# Substitutions in an antibody Fv against Coenzyme PQQ synthesis D

The target is Coenzyme PQQ synthesis D from Thermodesulfobacteriota.

Target sequence: MQQPQSKADALCAVPVPMPGIRATVSDQGLVRISHPATLKPWLARLLPASVALPLRTLELDAMGTFVWNNIDGTATVDDLAHQVAEHYSCLPAEAQQAVAMFIRQLGQRGILGLR

Starting Fv: VH: DVQLQESGPSLVKPSQTLSLTCSVTGDSIDQGRWSWIRKFPGNRLEYMGYVLGNGEPYYNPSLKSRISITRDTSKNQYYLDLNSVTTEDTATYYCANLRRGYWGQGTLVTVSA VL: DIVLTQSPATLSVTPGNSVSLSCRASQSVDHYLHWYQQKSHESPRLLIKAASTLESGIPSRFSGSGSGTDFTLSINSVETEDFGMYFCQQSGSLPYTFGGGTKLEIK

Predicted starting complex, target first:
Amino acid sequence: MQQPQSKADALCAVPVPMPGIRATVSDQGLVRISHPATLKPWLARLLPASVALPLRTLELDAMGTFVWNNIDGTATVDDLAHQVAEHYSCLPAEAQQAVAMFIRQLGQRGILGLR
Amino acid sequence: DVQLQESGPSLVKPSQTLSLTCSVTGDSIDQGRWSWIRKFPGNRLEYMGYVLGNGEPYYNPSLKSRISITRDTSKNQYYLDLNSVTTEDTATYYCANLRRGYWGQGTLVTVSA
Amino acid sequence: DIVLTQSPATLSVTPGNSVSLSCRASQSVDHYLHWYQQKSHESPRLLIKAASTLESGIPSRFSGSGSGTDFTLSINSVETEDFGMYFCQQSGSLPYTFGGGTKLEIK
């Protein structure tokens, strides 16, 4: 995942799903994402480079589901935060922090890249 | 190359339900805001609402009791139902994804006895 | 609902001259103001997003400026293909709203 150098750079970044990421919707309307597991570095050194990692499933909460469904390849982190603030009637700064944290967490799992 | 295409009847009688389909090719409707917009005679545009990939909708409060927007991701289509129409609902109806700049060509729906 | 007021309603111009179109919002929409062109019997075409960002494929003679409540679309050296209707649209607050339009016509 590309890491921005400042808060302003992070807000201008555009989250995009990494290749091969699949999403489904649970019975409760929550998004479920299948993604490859992340190996600890020492374990990765023990395996051939051709070994496929097992898939993990992550179910998003209501806010994460809302953000995920509004990711469209053009919306910046700031745009998504604006949508969250409007949807949940919360302060802009609170929405920015929540969305940035969510995007960072998905980036760490290899689910999202930044453009 | 992304295309949006509206389909449905061009003539609807008062009190009936206006039903339209938007067929999307070249991109998935699984993400983003997929909208319906209408243009009245006299060039006034009205935002009607959207549906998200998980089926969660937003409806303009001016239409809330009459409007339904749904989708079928397996067909890559989303739908507009507008109940209890009157002649005031005569307009050109567009499907659109505003942030990405996608618009259908529009379909004129006339409500007349 | 946020009301967008466009002026003038009609603008007559000789090709080659420059024009500016105004859009004013009844309350701040920050930078969430977009400009569309619509020619007769066509769907709207996005020109400028977020007040000043030129959409891909749009000629550089188009530009946008403003923030908050006052916005301007400028066309430098109008070409014959530019005649038609121009709408502003805000996405700062739901429901999204459109301006009443400015008709750009040949003088």

Every structure and outcome here is computed, so treat each as a plausible prediction that no measurement has checked.

## 1. L:Y32N

The first candidate puts asparagine in place of L:Tyr32 in CDR-L1 (H: and L: mark the binder's heavy and light chains, target residues have no prefix, and each chain is numbered sequentially). The tyrosine hydrogen-bonds to Asp79 and rests against His82 on a target helix.

Per the model, binding drops sharply relative to the starting design, which remains the incumbent. The candidate has no reliable placement on the target. Asparagine may simply be too short to replace the ring's contacts.

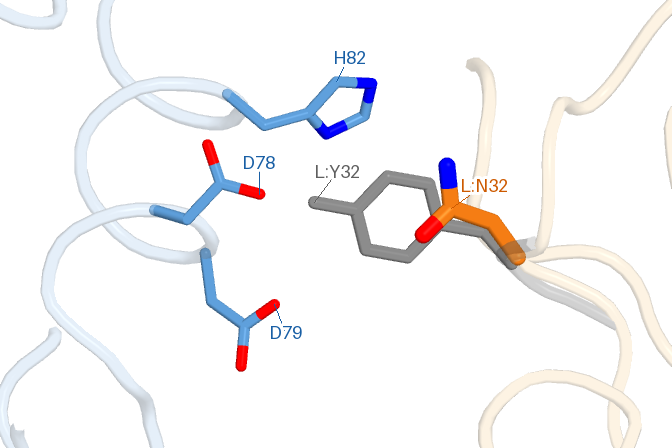
L:Y32N laid onto the earlier pose, with the old side chain in gray, the new one in orange, and target Asp78, Asp79 and His82 in blue. Throughout, dashed lines are the polar contacts of just the one model drawn; some don't hold up in repeat predictions, and the text doesn't count them.

## 2. L:Y32R + L:S93R

Arginine replaces both L:Tyr32, the partner of Asp79 and His82, and L:Ser93 in CDR-L3, which only grazes Glu86.

Judged against the incumbent, the pair confers improved predicted binding and is carried forward. L:Arg32 still leans on His82 and forms a salt bridge with Asp78, while L:Arg93 remains marginal to Glu86. A long, positive side chain plausibly suits this acidic stretch of helix, though neither substitution is tested alone.

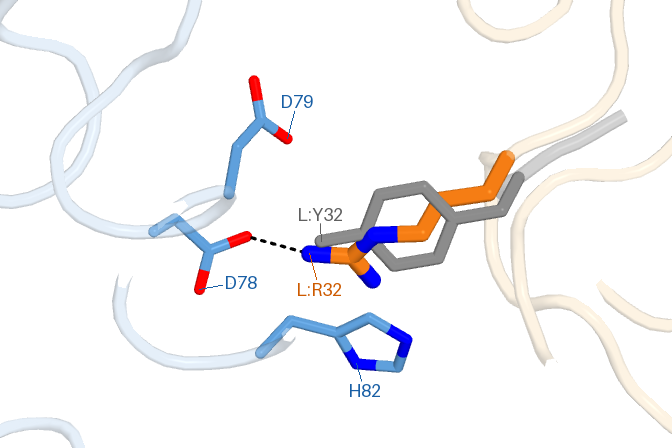
L:Y32R beside target Asp78, Asp79 and His82.

## 3. H:R33H + H:Y58S

H:Arg33 in CDR-H1 hydrogen-bonds to Asn70 and lies against Gln83. H:Tyr58 in CDR-H2 has no consistent contact with the target.

Changing them to histidine and serine is predicted to reduce affinity greatly, so the incumbent stays. No dependable complex emerges. Histidine may lack the reach to span Asn70 and Gln83, but losing the tyrosine could also disturb the binder itself.

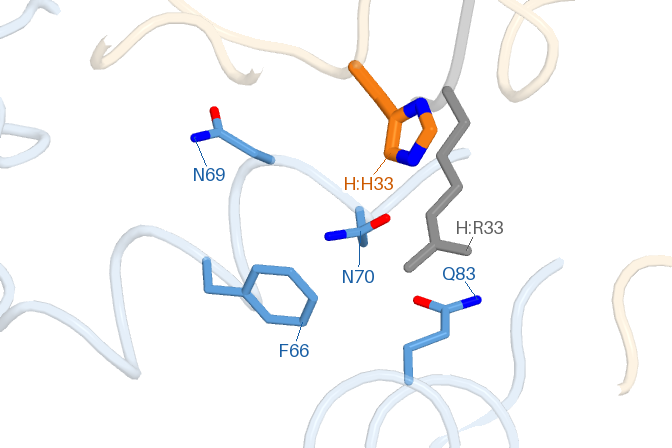
H:R33H with target Phe66, Asn69, Asn70 and Gln83.

## 4. H:R100I + L:R32S

Isoleucine replaces H:Arg100 in CDR-H3, which hydrogen-bonds to the Asp72 backbone and touches Thr74. Serine replaces L:Arg32, the partner of Asp78 and His82.

The modelled interface is likely far worse than the incumbent's, and both substitutions are dropped. The binding geometry is uncertain. Removing two long, positive side chains from an aspartate-rich site is a reasonable explanation, although their shares cannot be separated.

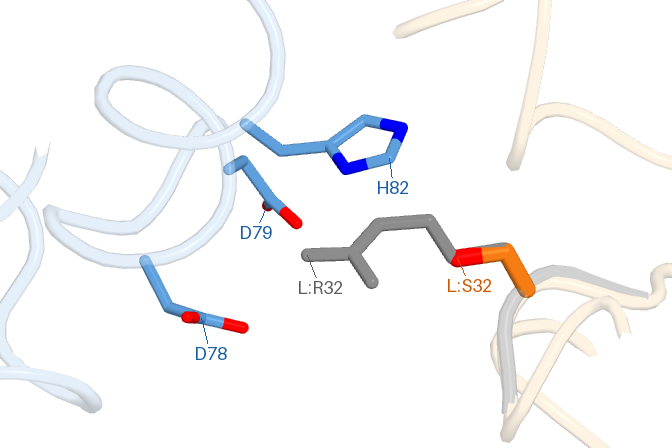
L:R32S laid onto the earlier pose near target Asp78, Asp79 and His82.

## 5. H:R33W

Here H:Arg33, which contacts Asn70 and Gln83, becomes tryptophan with nothing else changed.

Computed binding moves steeply downward, and the incumbent holds. The model finds no convincing way to seat this candidate, and the loss belongs to this position alone. A rigid, neutral ring presumably cannot reproduce arginine's flexible reach and charged tip.

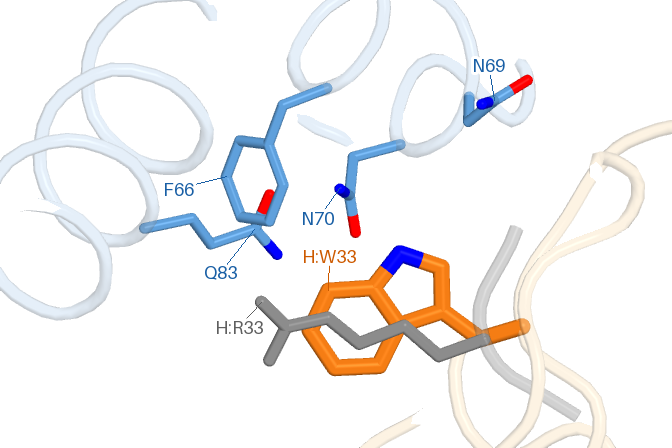
H:R33W laid onto the earlier pose among target Phe66, Asn69, Asn70 and Gln83.

## 6. H:R33Q + L:R32I

Glutamine takes the place of H:Arg33 at Asn70 and Gln83, and isoleucine takes that of L:Arg32 at Asp78 and His82.

Compared with the incumbent, the pair confers much weaker predicted binding and is not kept. There is no trustworthy pose to inspect. Isoleucine cannot form a salt bridge, and glutamine is shorter than arginine and uncharged, so either could contribute.

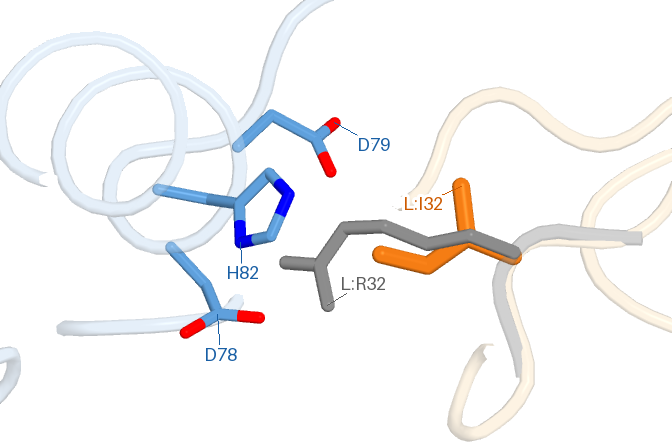
L:R32I laid onto the earlier pose beside target Asp78, Asp79 and His82.

## 7. H:L52Y

H:Leu52 in CDR-H2 nestles against the helical residues Phe66 and Asn69. Tyrosine adds bulk and a hydroxyl.

The substitution is predicted to reduce affinity by a wide margin, so leucine stays. The tyrosine contacts Phe66 and Asn70 and hydrogen-bonds to the latter. Meanwhile H:Arg33 loses its own bond to Asn70, and H:Asn54 loses both its bond and its packing with Asn69. A new salt bridge from H:Arg33 to Glu86 and a bond from L:His31 to Asp78 apparently do not compensate. The larger ring seems to displace useful neighbours.

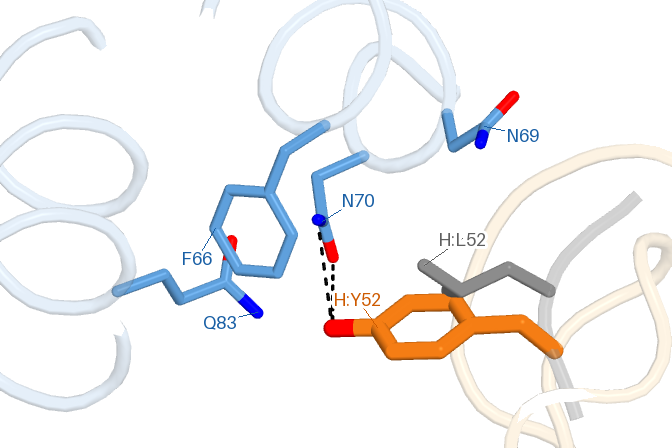
H:L52Y with target Phe66, Asn69, Asn70 and Gln83.

## 8. H:L52Q

The same leucine, seated on Phe66 and Asn69, now becomes glutamine, which is similar in size but polar.

The predicted interface is likely much worse than the incumbent's, and the candidate is set aside. H:Gln52 bonds to Asn70 and H:Gln31 gains a bond to the Ile71 backbone, but the leucine's packing disappears, as does the bond from H:Asn54 to Asn69. This suggests that nonpolar fit is worth more here than an added hydrogen bond.

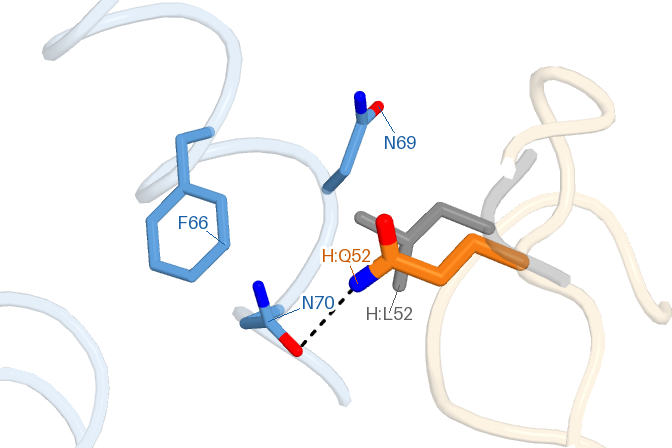
H:L52Q facing target Phe66, Asn69 and Asn70.

## 9. L:G92N

L:Gly92 in CDR-L3 hydrogen-bonds to His82 through its own backbone. Asparagine gives the position a small polar side chain.

Per the model, binding moves upward, and this candidate becomes the incumbent. L:Asn92 keeps the backbone bond and adds a side-chain bond to His82, while H:Gln31 picks up one to the Ile71 backbone. The likely benefit is a second hold on the histidine at no cost to existing contacts.

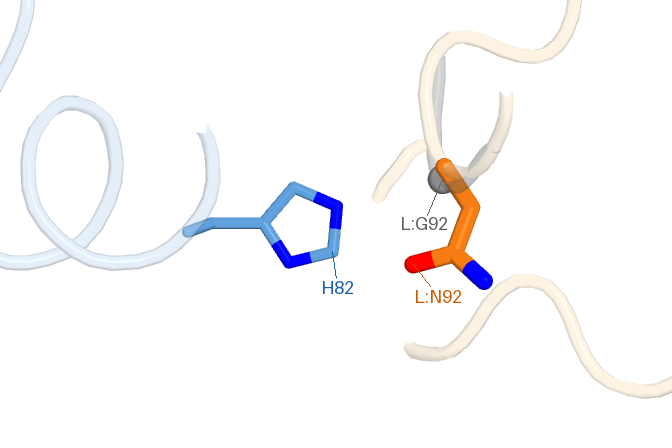
L:G92N next to target His82.

## 10. H:R99S + L:L94T

H:Arg99 in CDR-H3 forms salt bridges with Asp72 and Asp79 and lies against Thr74, Ala75 and Asp79. L:Leu94 in CDR-L3 touches Glu86 and bonds to it through the binder's backbone. They become serine and threonine.

Judged against the incumbent, the pair confers stronger predicted binding, and both are adopted. H:Ser99 hydrogen-bonds to Asp72 and Thr74 in the target loop. L:Thr94 retains the earlier contacts and adds a side-chain bond to Glu86. The bond from H:Gln31 to Ile71 is lost.

Exposed salt bridges can be worth less than they look, so two well-placed hydroxyls may outweigh them. Which substitution drives the gain is unresolved.

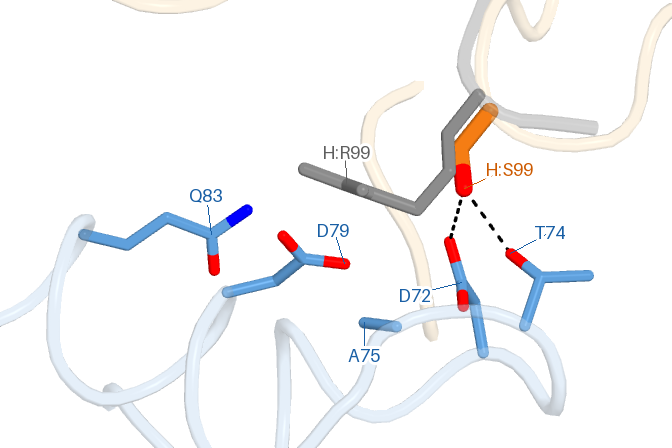
H:R99S with target Asp72, Thr74, Ala75, Asp79 and Gln83.

## 11. H:L52Y

Tyrosine is tried in the updated incumbent, where H:Leu52 still sits against Phe66 and Asn69.

The substitution reduces predicted affinity and is not retained. The ring contacts Asn69 and Asn70 and bonds to Asn70, and H:Gln31 regains its Ile71 bond. However, H:Asn54 again lets go of Asn69, and H:Glu56 loses a hydrogen bond to His87. In both backgrounds, tyrosine appears to make its contacts at its neighbours' expense.

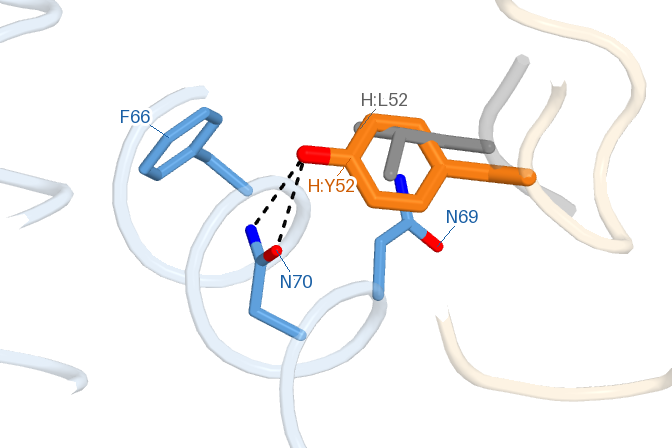
H:L52Y beside target Phe66, Asn69 and Asn70.

## 12. H:G32N + L:N92D

H:Gly32 in CDR-H1, which shares a backbone-to-backbone hydrogen bond with Asn69, becomes asparagine. L:Asn92, bonded to His82, becomes aspartate.

The computed interface is likely far poorer than the incumbent's, so neither is kept. Both positions preserve their bonds, and H:Asn54 gains contact with Thr65. Yet H:Arg33 leaves Gln83, and the bonds from H:Asn54 to Asn69 and from H:Ser99 to Thr74 vanish. Replacing glycine may shift the heavy-chain loops, or the new negative charge may be unwelcome near an acidic helix.

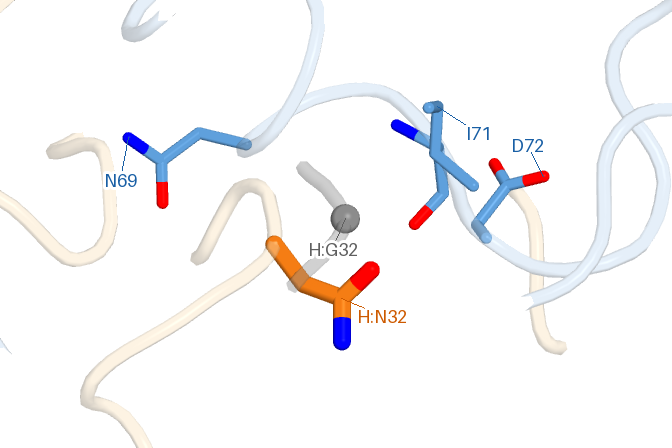
H:G32N near target Asn69, Ile71 and Asp72.

## 13. H:L52A + L:K49R

Alanine trims back H:Leu52 at Phe66 and Asn69. Arginine replaces L:Lys49, a framework residue that just brushes Thr74.

Modelled binding falls far below that of the incumbent, which stays. H:Ala52 makes no lasting target contact. L:Arg49 settles against Thr74, the H:Ser99 backbone bonds to Thr74, and H:Gln31 bonds to the Ile71 backbone. Lost leucine packing is the likelier cause, given the single substitutions at that position, though L:K49R is never tested separately.

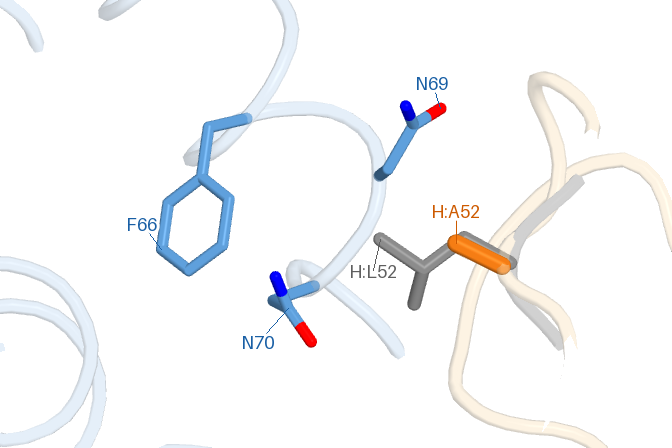
H:L52A opposite target Phe66, Asn69 and Asn70.

## 14. H:G32V + H:R33Q

Two adjacent residues become valine and glutamine: H:Gly32, bonded to the Asn69 backbone, and H:Arg33, which spans Asn70 and Gln83.

Set against the incumbent, the pair confers greatly diminished predicted binding and is discarded. H:Val32 keeps the backbone bond and touches Asp72, while H:Gln33 bonds to Asn70 but misses Gln83. L:His31 gains a bond to Asp79 and L:Lys49 meets Thr74, but the bonds from H:Gln31 to the Trp68 backbone and from H:Ser99 to Thr74 break. Added bulk and the loss of arginine may both unsettle the fit.

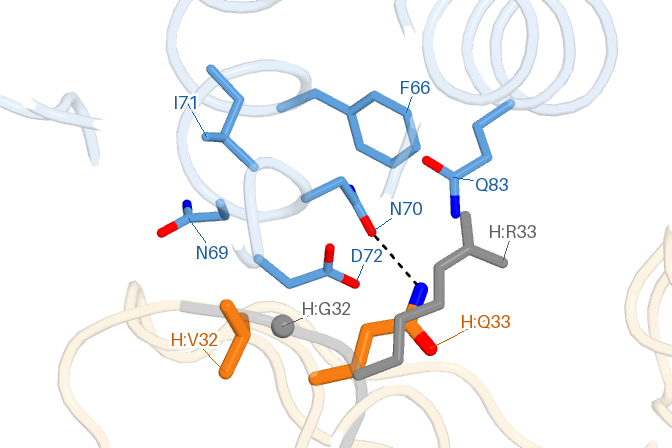
H:G32V + H:R33Q with target Phe66, Asn69, Asn70, Ile71, Asp72 and Gln83.

## 15. H:G32T + L:R32F

Threonine replaces H:Gly32 at the Asn69 backbone. Phenylalanine replaces L:Arg32, which in this incumbent forms salt bridges with Asp78 and Asp79, bonds to the Asp78 backbone and leans on His82.

The substitutions are expected to reduce affinity severely, and the incumbent stands. The Fv docks differently, with H:Thr32 bonding to Asp79 and L:Phe32 lying against Val16, Pro17, Ile71, Asp72 and Gly73. Losing a charged anchor while crowding the glycine site probably makes the original arrangement less favorable.

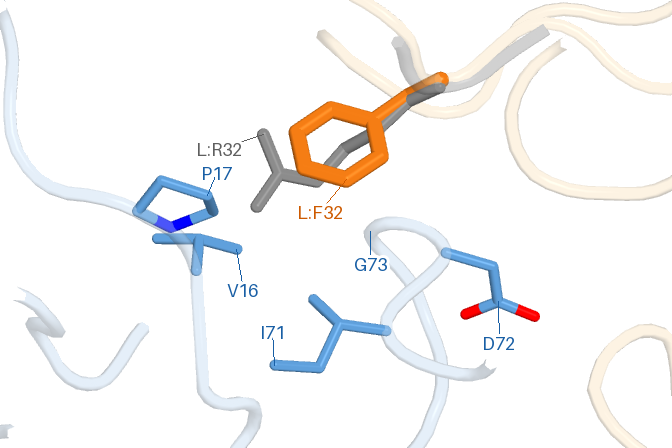
L:R32F with the old binder laid onto the new pose, near target Val16, Pro17, Ile71, Asp72 and Gly73.

## What this target wants from a binder

The best design is candidate 10, carrying H:R99S + L:Y32R + L:G92N + L:S93R + L:L94T. It is predicted to bind far better than the starting Fv, and its interface is modelled with confidence.

Final Fv: VH: DVQLQESGPSLVKPSQTLSLTCSVTGDSIDQGRWSWIRKFPGNRLEYMGYVLGNGEPYYNPSLKSRISITRDTSKNQYYLDLNSVTTEDTATYYCANLSRGYWGQGTLVTVSA VL: DIVLTQSPATLSVTPGNSVSLSCRASQSVDHRLHWYQQKSHESPRLLIKAASTLESGIPSRFSGSGSGTDFTLSINSVETEDFGMYFCQQSNRTPYTFGGGTKLEIK

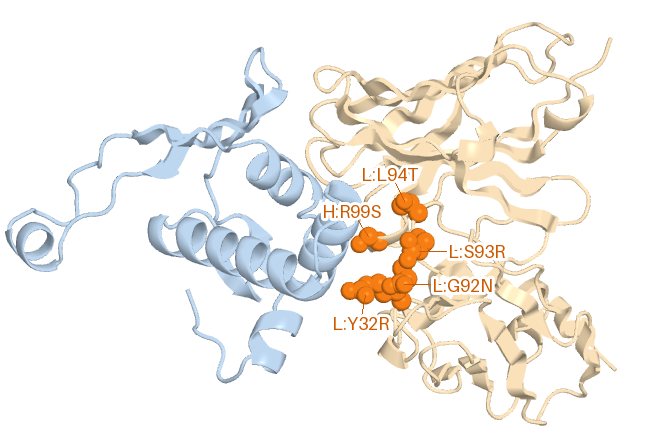
The whole final complex, with the target in pale blue, the binder in pale orange, and side chains that differ from the start as orange spheres.

Along the target helix from Asp78 to His87, the predictions favor a long, positive side chain at the aspartates, supplied by L:Arg32. They also favor small, neutral hydrogen-bonding residues further along: L:Asn92 at His82 and L:Thr94 at Glu86. H:Glu56 adds a bond to His87.

Around Phe66 to Asn70, they favor the original heavy-chain residues. H:Gly32 makes a backbone bond without adding bulk, H:Arg33 reaches both Asn70 and Gln83, and H:Leu52 offers medium-sized nonpolar packing. H:Gln31 and H:Asn54 flank these with bonds to the Trp68 backbone and to Asn69. At the Asp72 to Thr74 loop, the preferred design pairs the small hydroxyl of H:Ser99 with H:Arg100. The evidence for H:Gly32, H:Ser99, H:Arg100 and L:Thr94 comes only from paired substitutions, so it is less direct.

The predictions argue against replacing H:Arg33 or L:Arg32, adding a side chain at H:Gly32, or making H:Leu52 larger, smaller or polar. Above all, they favor new hydrogen bonds that leave the neighbouring contacts intact.